Minibinder design against killer cell lectin-like receptor subfamily G member 1

The target was killer cell lectin-like receptor subfamily G member 1 (KLRG1) from Archelosauria, possibly a single domain of it: MGYDGRCYYFSNGTRNWNESLEFCSSLDASLVIIKTKSDLEIINRYKEHFYYWIGLAKGAEGWRWVDGSPFTNDIITLENEAPNLNCGYLNTEKIVTIACESLRRWICIRDVNPTFGPSRAAS

The starting design was a 65-residue minibinder: SNPMYKLEVKLSKIMEADILDAADDIFNKNLNKPGGEKEFIRELYKKLSPEKRKEMEKIVKEVMQ

A model of the two together, with the target as the first chain:
């Protein structure tokens, strides 16, 4: 539950990373993105003790969130980077990399404030 | 090709959600260590029910041999 116009879904089942992303998209949501300490604090307040897929994956240009923004180590650290571990999940305090085909719980986020149209607040 | 990656993926498909996190911790602890795949198999086996142990044994045979 979020006050700032965001709604979170914490799954009870498991899927691979891509299937989790598709599930979130079917609800007009995305896998969760963590850009501020506040984002992380809200997630930690509501998540169970489980580990969850988040919207972070490694592509040709490195680690990026599902909105296209690059990952930075400012808020949370990334553990266990290795070849072929191209998706991230959130454990207690850190993001851990693992194979995207692995099954795991996931977190969706949806903006419940629909006033943001196609023009977005880019200006 | 490191067989631990293939093991992890296949084993995740037979595990209950409750133990996936423990399995991940065991996987990450043993990744990139000599004999790590053996220790991963040994530690994970201990956490599984007898039914899942049988499923794990089949998967280990397929991947390791």
């Amino acid at each position: 539950m979020g006050y700032d116009g965001r709604c979170y879904y914490f799954s009870n089942g498991t899927r691979n990373w891509n299937e989790s992303l598709e599930f979130c998209s079917s609800l007009d949501a995305s896998l969760v993105i963590i850009k501020t300490k506040s984002d992380l604090e809200i997630i930690n307040r509501y998540k169970e003790h489980f580990y969850y897929w988040i919207g972070l994956a490694k592509g040709a240009e490195g680690w990026r969130w599902v909105d296209g923004s690059p990952f930075t180590n400012d808020i949370i650290t990334l553990e266990n980077e290795a070849p072929n571990l191209n998706c991230g999940y959130l454990n207690t305090e850190k993001i851990v990399t693992i194979a995207c085909e692995s099954l795991r719980r996931w977190i969706c986020i949806r903006d419940v404030n629909p006033t943001f149209g196609p023009s977005r607040a880019a200006s | 090709s490191n067989p631990m990656y293939k093991l992890e993926v296949k084993l995740s498909k037979i595990m209950e959600a409750d133990i996936l996190d423990a399995a991940d911790d065991i996987f990450n602890k043993n990744l990139n260590k000599p004999g790590g795949e053996k220790e991963f198999i040994r530690e994970l086996y201990k956490k599984l029910s007898p039914e899942k142990r049988k499923e794990m044994e089949k998967i280990v045979k397929e991947v390791m041999q």

The site consisted mostly of target loops, along with strand residues such as Y89 and I98. From the binder's first helix, Y5 lay against target L85, E8 against I98, and V9 against E101, while S12 and K13 met L103. From the second helix, L20 touched target T14, D21 and D25 engaged Y51, D24 formed a salt bridge with R104, and N28 reached N80 and Y89.

All structures and binding effects came from computer models of the interface, and none was measured. Each mutant was made from the best design so far, called the template, and compared with it.

1. A17V was computed to be neutral. In the second helix, A17 had only grazed target T14 and R105, and valine did the same while also brushing target N12. Binder L31 picked up a contact with target N80, but the added bulk at position 17 found no firm packing. The starting design remained the template.

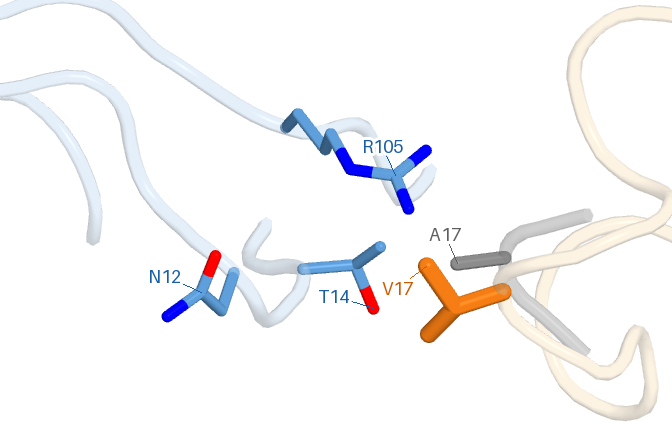
A17V, with the old side chain in gray, the new one in orange and target N12, T14 and R105 in blue. Only one of the repeated predictions is pictured each time, with dashes for its possible hydrogen bonds; only those that persist from model to model count as bonds in the text.

2. The E8Q mutant was expected to be a stronger binder. The first-helix glutamate had packed against target I98 and hydrogen bonded to S102. Glutamine kept the packing without the hydrogen bond, and binder D24 also came to rest on I98. Since the amide has nearly the same shape as the acid, the benefit may have come from removing a negative charge from an interface that already held binder D24 and target E101. E8Q was carried forward.

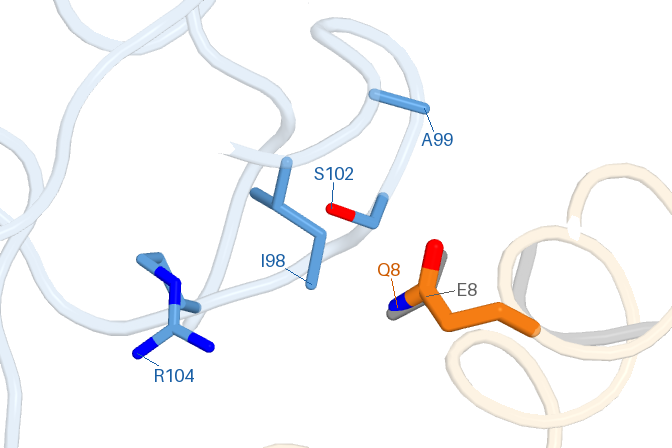
E8Q beside target I98, A99, S102 and R104.

3. L20G was computed to be unfavorable. Leucine had reached from the second helix to target T14, whereas the glycine mutant could not be placed reliably on the target. Glycine offers no side chain for packing and makes a helix more flexible, and either effect could have contributed.

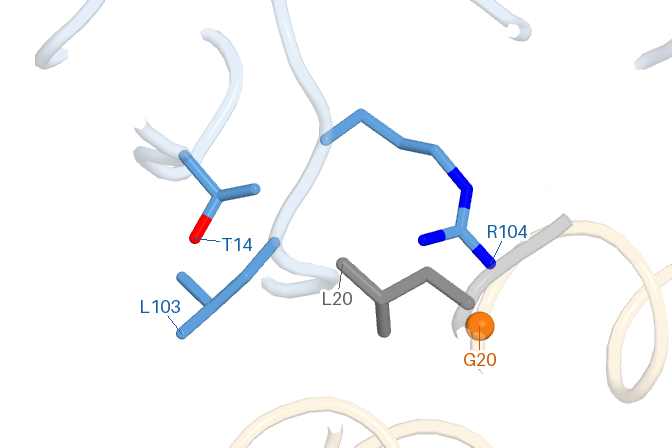
L20G with target T14, L103 and R104.

4. With S12L, a weaker binder was expected. This first-helix serine had sat against target S102 and hydrogen bonded to the backbone of L103. The mutant gave no dependable model of the complex. Leucine cannot make that side-chain bond, and it was probably too large for a position so close to the target's main chain.

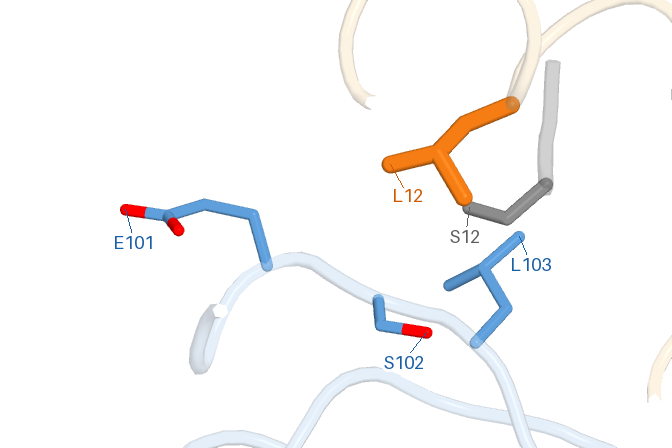
S12L next to target E101, S102 and L103.

5. Q8L was computed to be an unfavorable change. Glutamine had packed on target I98, a plausible partner for leucine, yet the mutant's binding pose was uncertain. The position also lay near the hydroxyl of target S102, so it may have needed a polar tip as well as a chain to lay against I98.

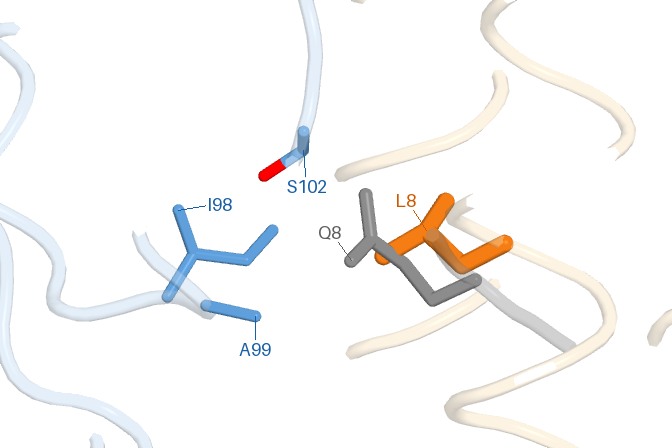
Q8L with target I98, A99 and S102.

6. L20V was expected to make a much stronger binder. Valine gave up leucine's packing on target T14 and made only glancing contact with L103 and R104. The gains appeared elsewhere: binder A17 settled against target F50 and R105, and Q8 formed a hydrogen bond to S102, although D24 left Y89. A shorter side chain may have let the helices seat better on the target while still supplying the nonpolar bulk that glycine lacked. The template became E8Q/L20V.

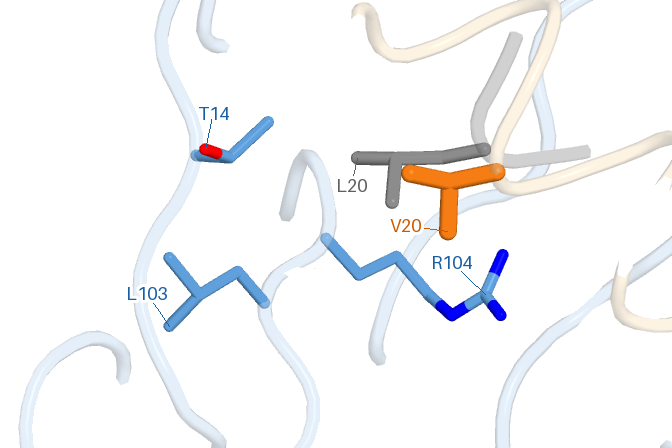
L20V near target T14, L103 and R104.

7. Q8E, a return to the original residue, was computed to be strongly unfavorable. Like glutamine in this template, glutamate packed on target I98 and hydrogen bonded to S102. The differences lay in the second helix, where binder A17 and D18 lost target F50, D21 lost the salt bridge it had made with R104, and D24 returned to Y89. Glutamine had now been preferred with either leucine or valine at position 20, which supported the idea that the negative charge was the liability.

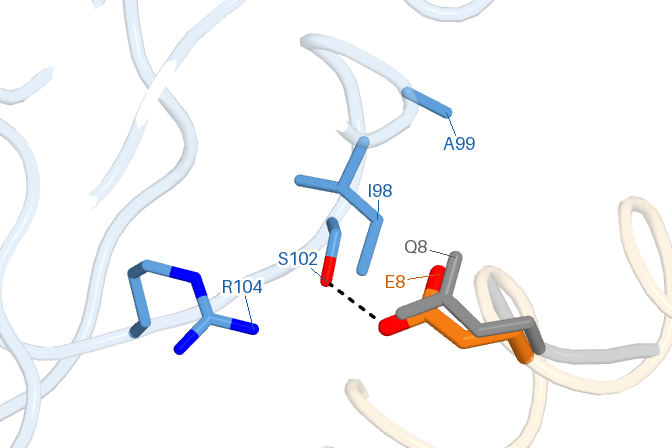
Q8E beside target I98, A99, S102 and R104.

8. The Q8F mutant was expected to be a far weaker binder. No trustworthy pose emerged once a phenyl ring replaced the glutamine that had touched target I98 and bonded to S102. The ring is bulky and cannot form that hydrogen bond. Together with the leucine and glutamate mutants, this suggested that the position suited a side chain that was polar but uncharged.

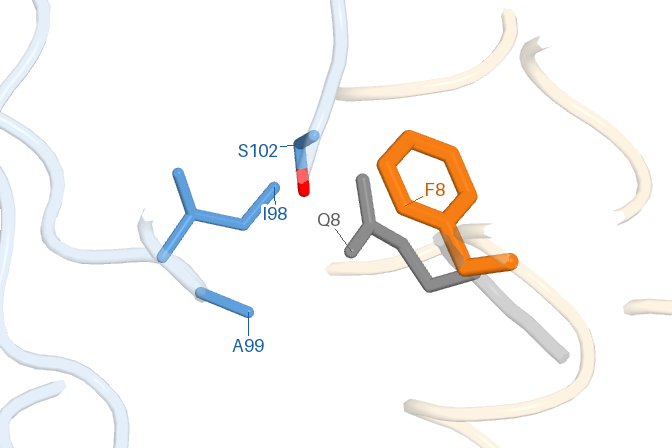
Q8F with target I98, A99 and S102.

9. Y5F was computed to be highly unfavorable. Near the start of the first helix, both tyrosine and phenylalanine packed against target L85, and the contacts did not explain the difference. The only chemical loss was the hydroxyl, which evidently mattered to the prediction although no hydrogen bond from it to the target had been identified.

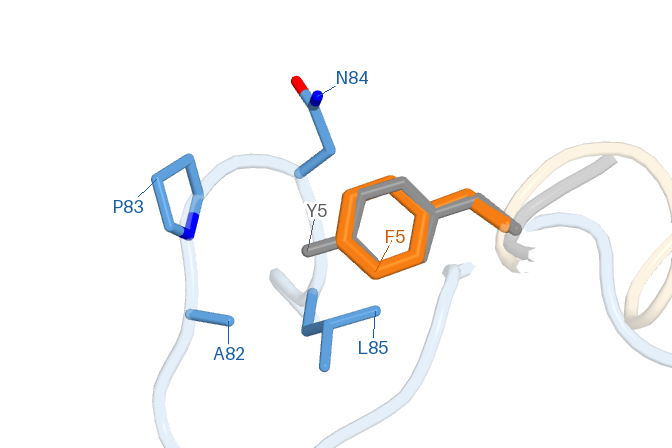
Y5F alongside target A82, P83, N84 and L85.

10. For D21A, the expectation was a much weaker binder. From the second helix, the aspartate had packed against target F50 and Y51, hydrogen bonded to the Y51 backbone and formed a salt bridge with R104. The alanine mutant had no well-defined position on the target. A methyl group can replace neither polar interaction, so the mutation probably removed an anchor linking separate target loops.

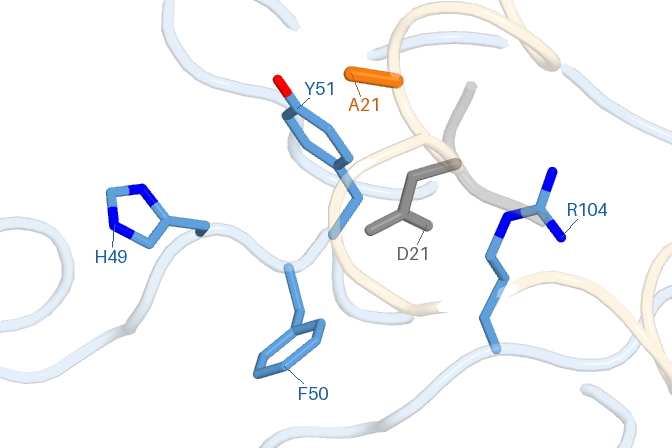
D21A with target H49, F50, Y51 and R104.

11. A17Q was computed to be very unfavorable. Alanine had packed against target F50 and R105, while glutamine instead hydrogen bonded to R105 and the backbone of target N12. Binder D18 lost F50, D21 lost its salt bridge to R104, and D24 moved back onto Y89. The long side chain seemed to win its new bonds at the cost of the helix's close fit. Valine had been tolerated here, but it is shorter and was tried before A17 had settled against F50.

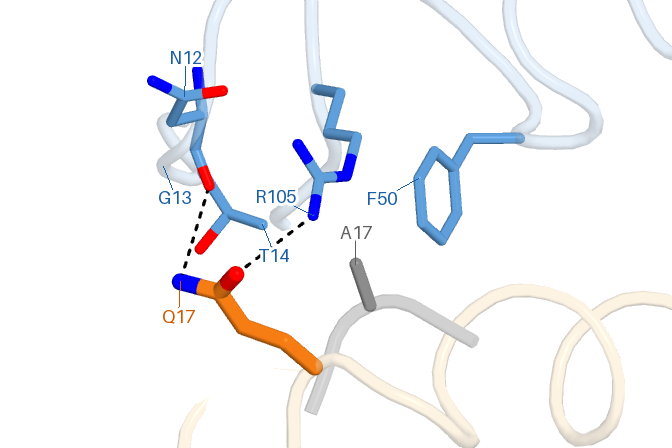
A17Q among target N12, G13, T14, F50 and R105.

12. D21G was expected to be a much weaker binder than the template. As with alanine, the complex could not be modelled with confidence. Glycine removed the carboxylate that had engaged target R104 and the Y51 backbone, and it may also have loosened the second helix.

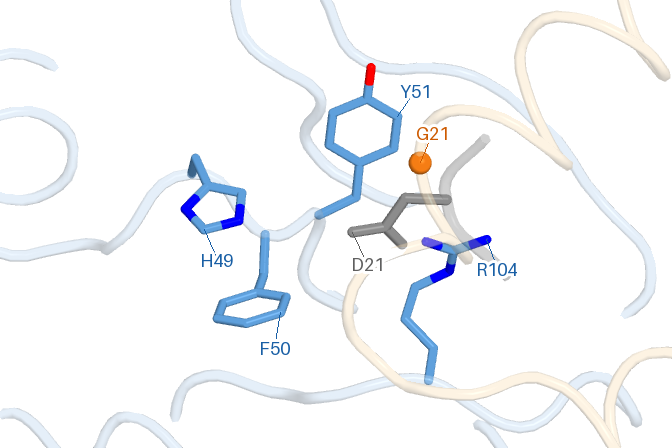
D21G laid onto the template's pose, with target H49, F50, Y51 and R104.

13. D21E was computed to be strongly unfavorable. Glutamate kept the negative charge, yet this mutant also lacked a reliable pose. The aspartate's contacts with target F50, Y51 and R104 therefore seemed to depend on reach as well as charge, since glutamate holds its carboxylate one methylene farther from the helix.

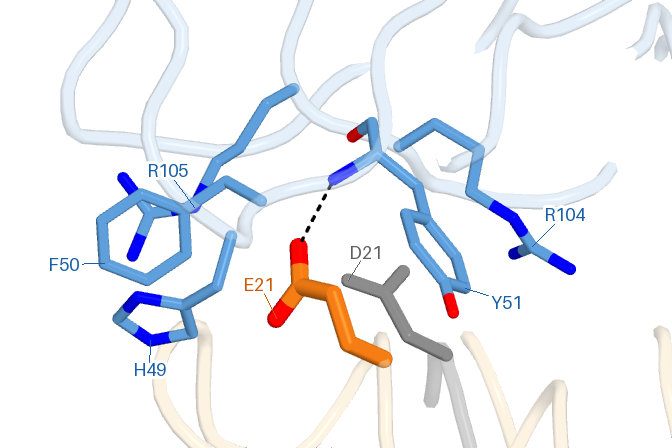
D21E with target H49, F50, Y51, R104 and R105.

14. A far weaker binder was expected from D18G. The aspartate had rested on target F50, whereas glycine made no consistent contact with the target, and neighboring binder A17 came away from both F50 and R105. The loss may have reflected missing packing, a more flexible second helix, or both. Glycine alone could not show whether the charge mattered.

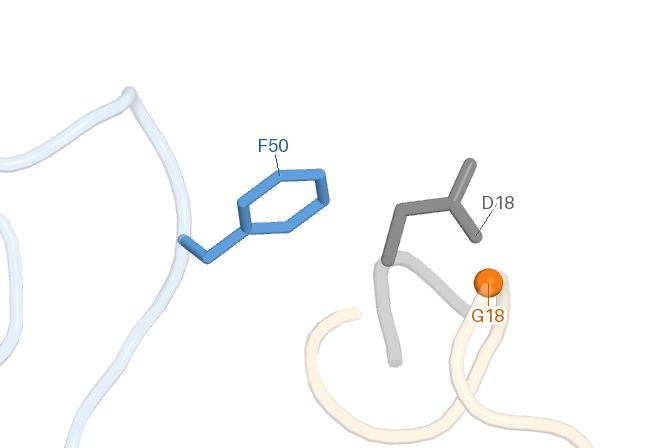
D18G beside target F50.

15. K13L was computed to be very unfavorable. Lysine and leucine each packed from the first helix against target L103, so the contacts offered no explanation. Lysine can pack with its aliphatic stem while carrying a positive charge, and that charge may have complemented nearby target E101 or the binder's own acidic residues, although no such salt bridge with the target was seen.

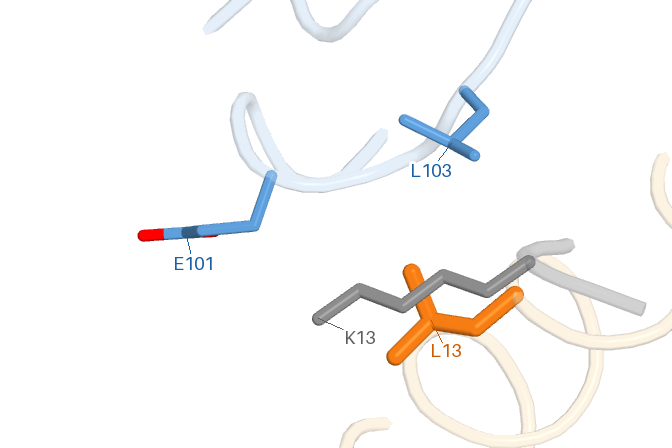
K13L near target E101 and L103.

16. N28H was expected to be a stronger binder. Farther along the second helix, asparagine had packed on target N80 and hydrogen bonded to N80 and Y89. Histidine gave up those bonds but kept the N80 packing, added packing on V96 and hydrogen bonded to the backbone of T97. Binder D21 lost its contact with F50. The imidazole probably suited this spot because it offered both a flat face for packing and a nitrogen for bonding to the strand. The template became E8Q/L20V/N28H.

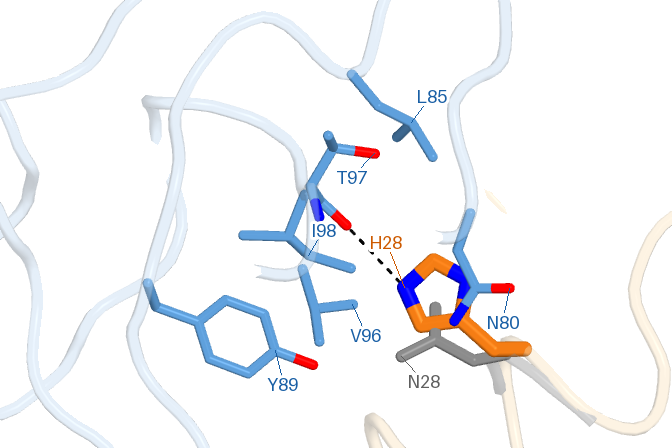
N28H with target N80, L85, Y89, V96, T97 and I98.

17. D21E, made on the new template, was computed to be highly unfavorable. This time the mutant could be placed: glutamate kept aspartate's packing and backbone hydrogen bond at target Y51 and added F50, but it lost the salt bridge to R104. Binder D24 gained contacts with target Y51 and Y89, while A17 lost F50 and R105 and D18 lost F50. The longer acid apparently could not serve Y51 and R104 together, and it seemed to displace the preceding helical turn.

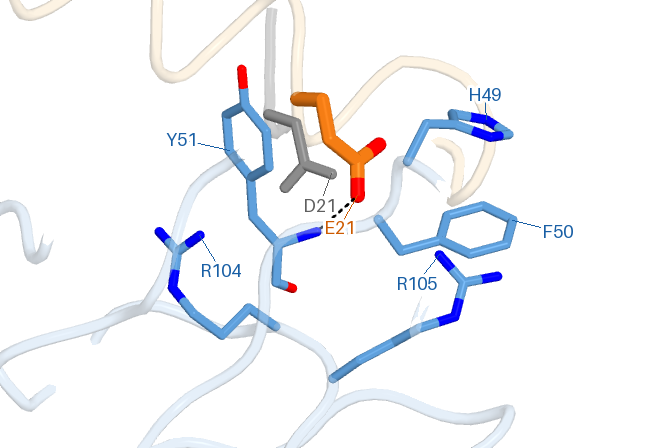
D21E in the template carrying H28, with target H49, F50, Y51, R104 and R105.

18. The F27Y mutant was expected to be a weaker binder. In the second helix, phenylalanine had packed against target L85 and I98, and tyrosine kept only I98. Binder Y5 gained contacts with target N84 and A99 and D21 regained F50, but V9 lost E101 and A17 lost F50 and R105. The hydroxyl was probably hard to accommodate in this nonpolar patch, shifting the fit of both helices.

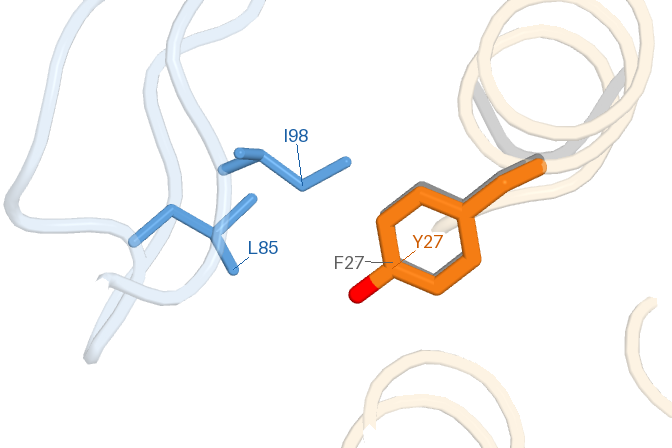
F27Y against target L85 and I98.

The best design overall was E8Q/L20V/N28H, which had a confidently modelled interface and was expected to be a much stronger binder than the starting design. Its sequence was: SNPMYKLQVKLSKIMEADIVDAADDIFHKNLNKPGGEKEFIRELYKKLSPEKRKEMEKIVKEVMQ

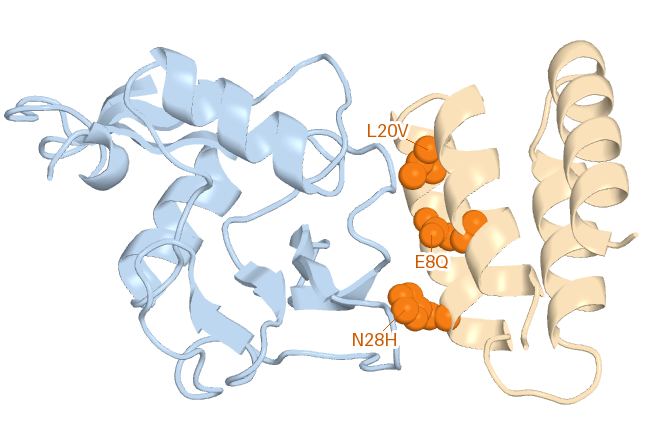
The whole final complex, with the target in pale blue, the binder in pale orange and the side chains that differ from the start as orange spheres.

On the second helix, the predictions favored a short acid at binder position 21, able to reach both target R104 and the Y51 backbone. Alanine, glycine and even glutamate were poor substitutes. D24 and D25 also engaged R104 and Y51, respectively, but were never varied. Compact residues were favored nearby, with valine at 20 and alanine at 17, and with D18 joining A17 against target F50. Farther along, the models preferred phenylalanine to tyrosine at 27 for the nonpolar L85 and I98 patch, and histidine to asparagine at 28 for N80, V96 and the T97 backbone.

On the first helix, the predictions favored a neutral amide at position 8 beside target I98 and S102, and a small hydrogen-bonding serine at 12 against the L103 backbone. They also favored keeping binder Y5 and K13, for reasons the contacts left unclear. The changes they disfavored included glycine in the second helix, a long side chain at 17, a negative charge at 8, and purely nonpolar replacements at 5, 8, 12 and 13. New contacts were no guarantee of better predicted binding, particularly when the binder lost its packing on target F50 and R105 or the salt bridge from D21 to R104.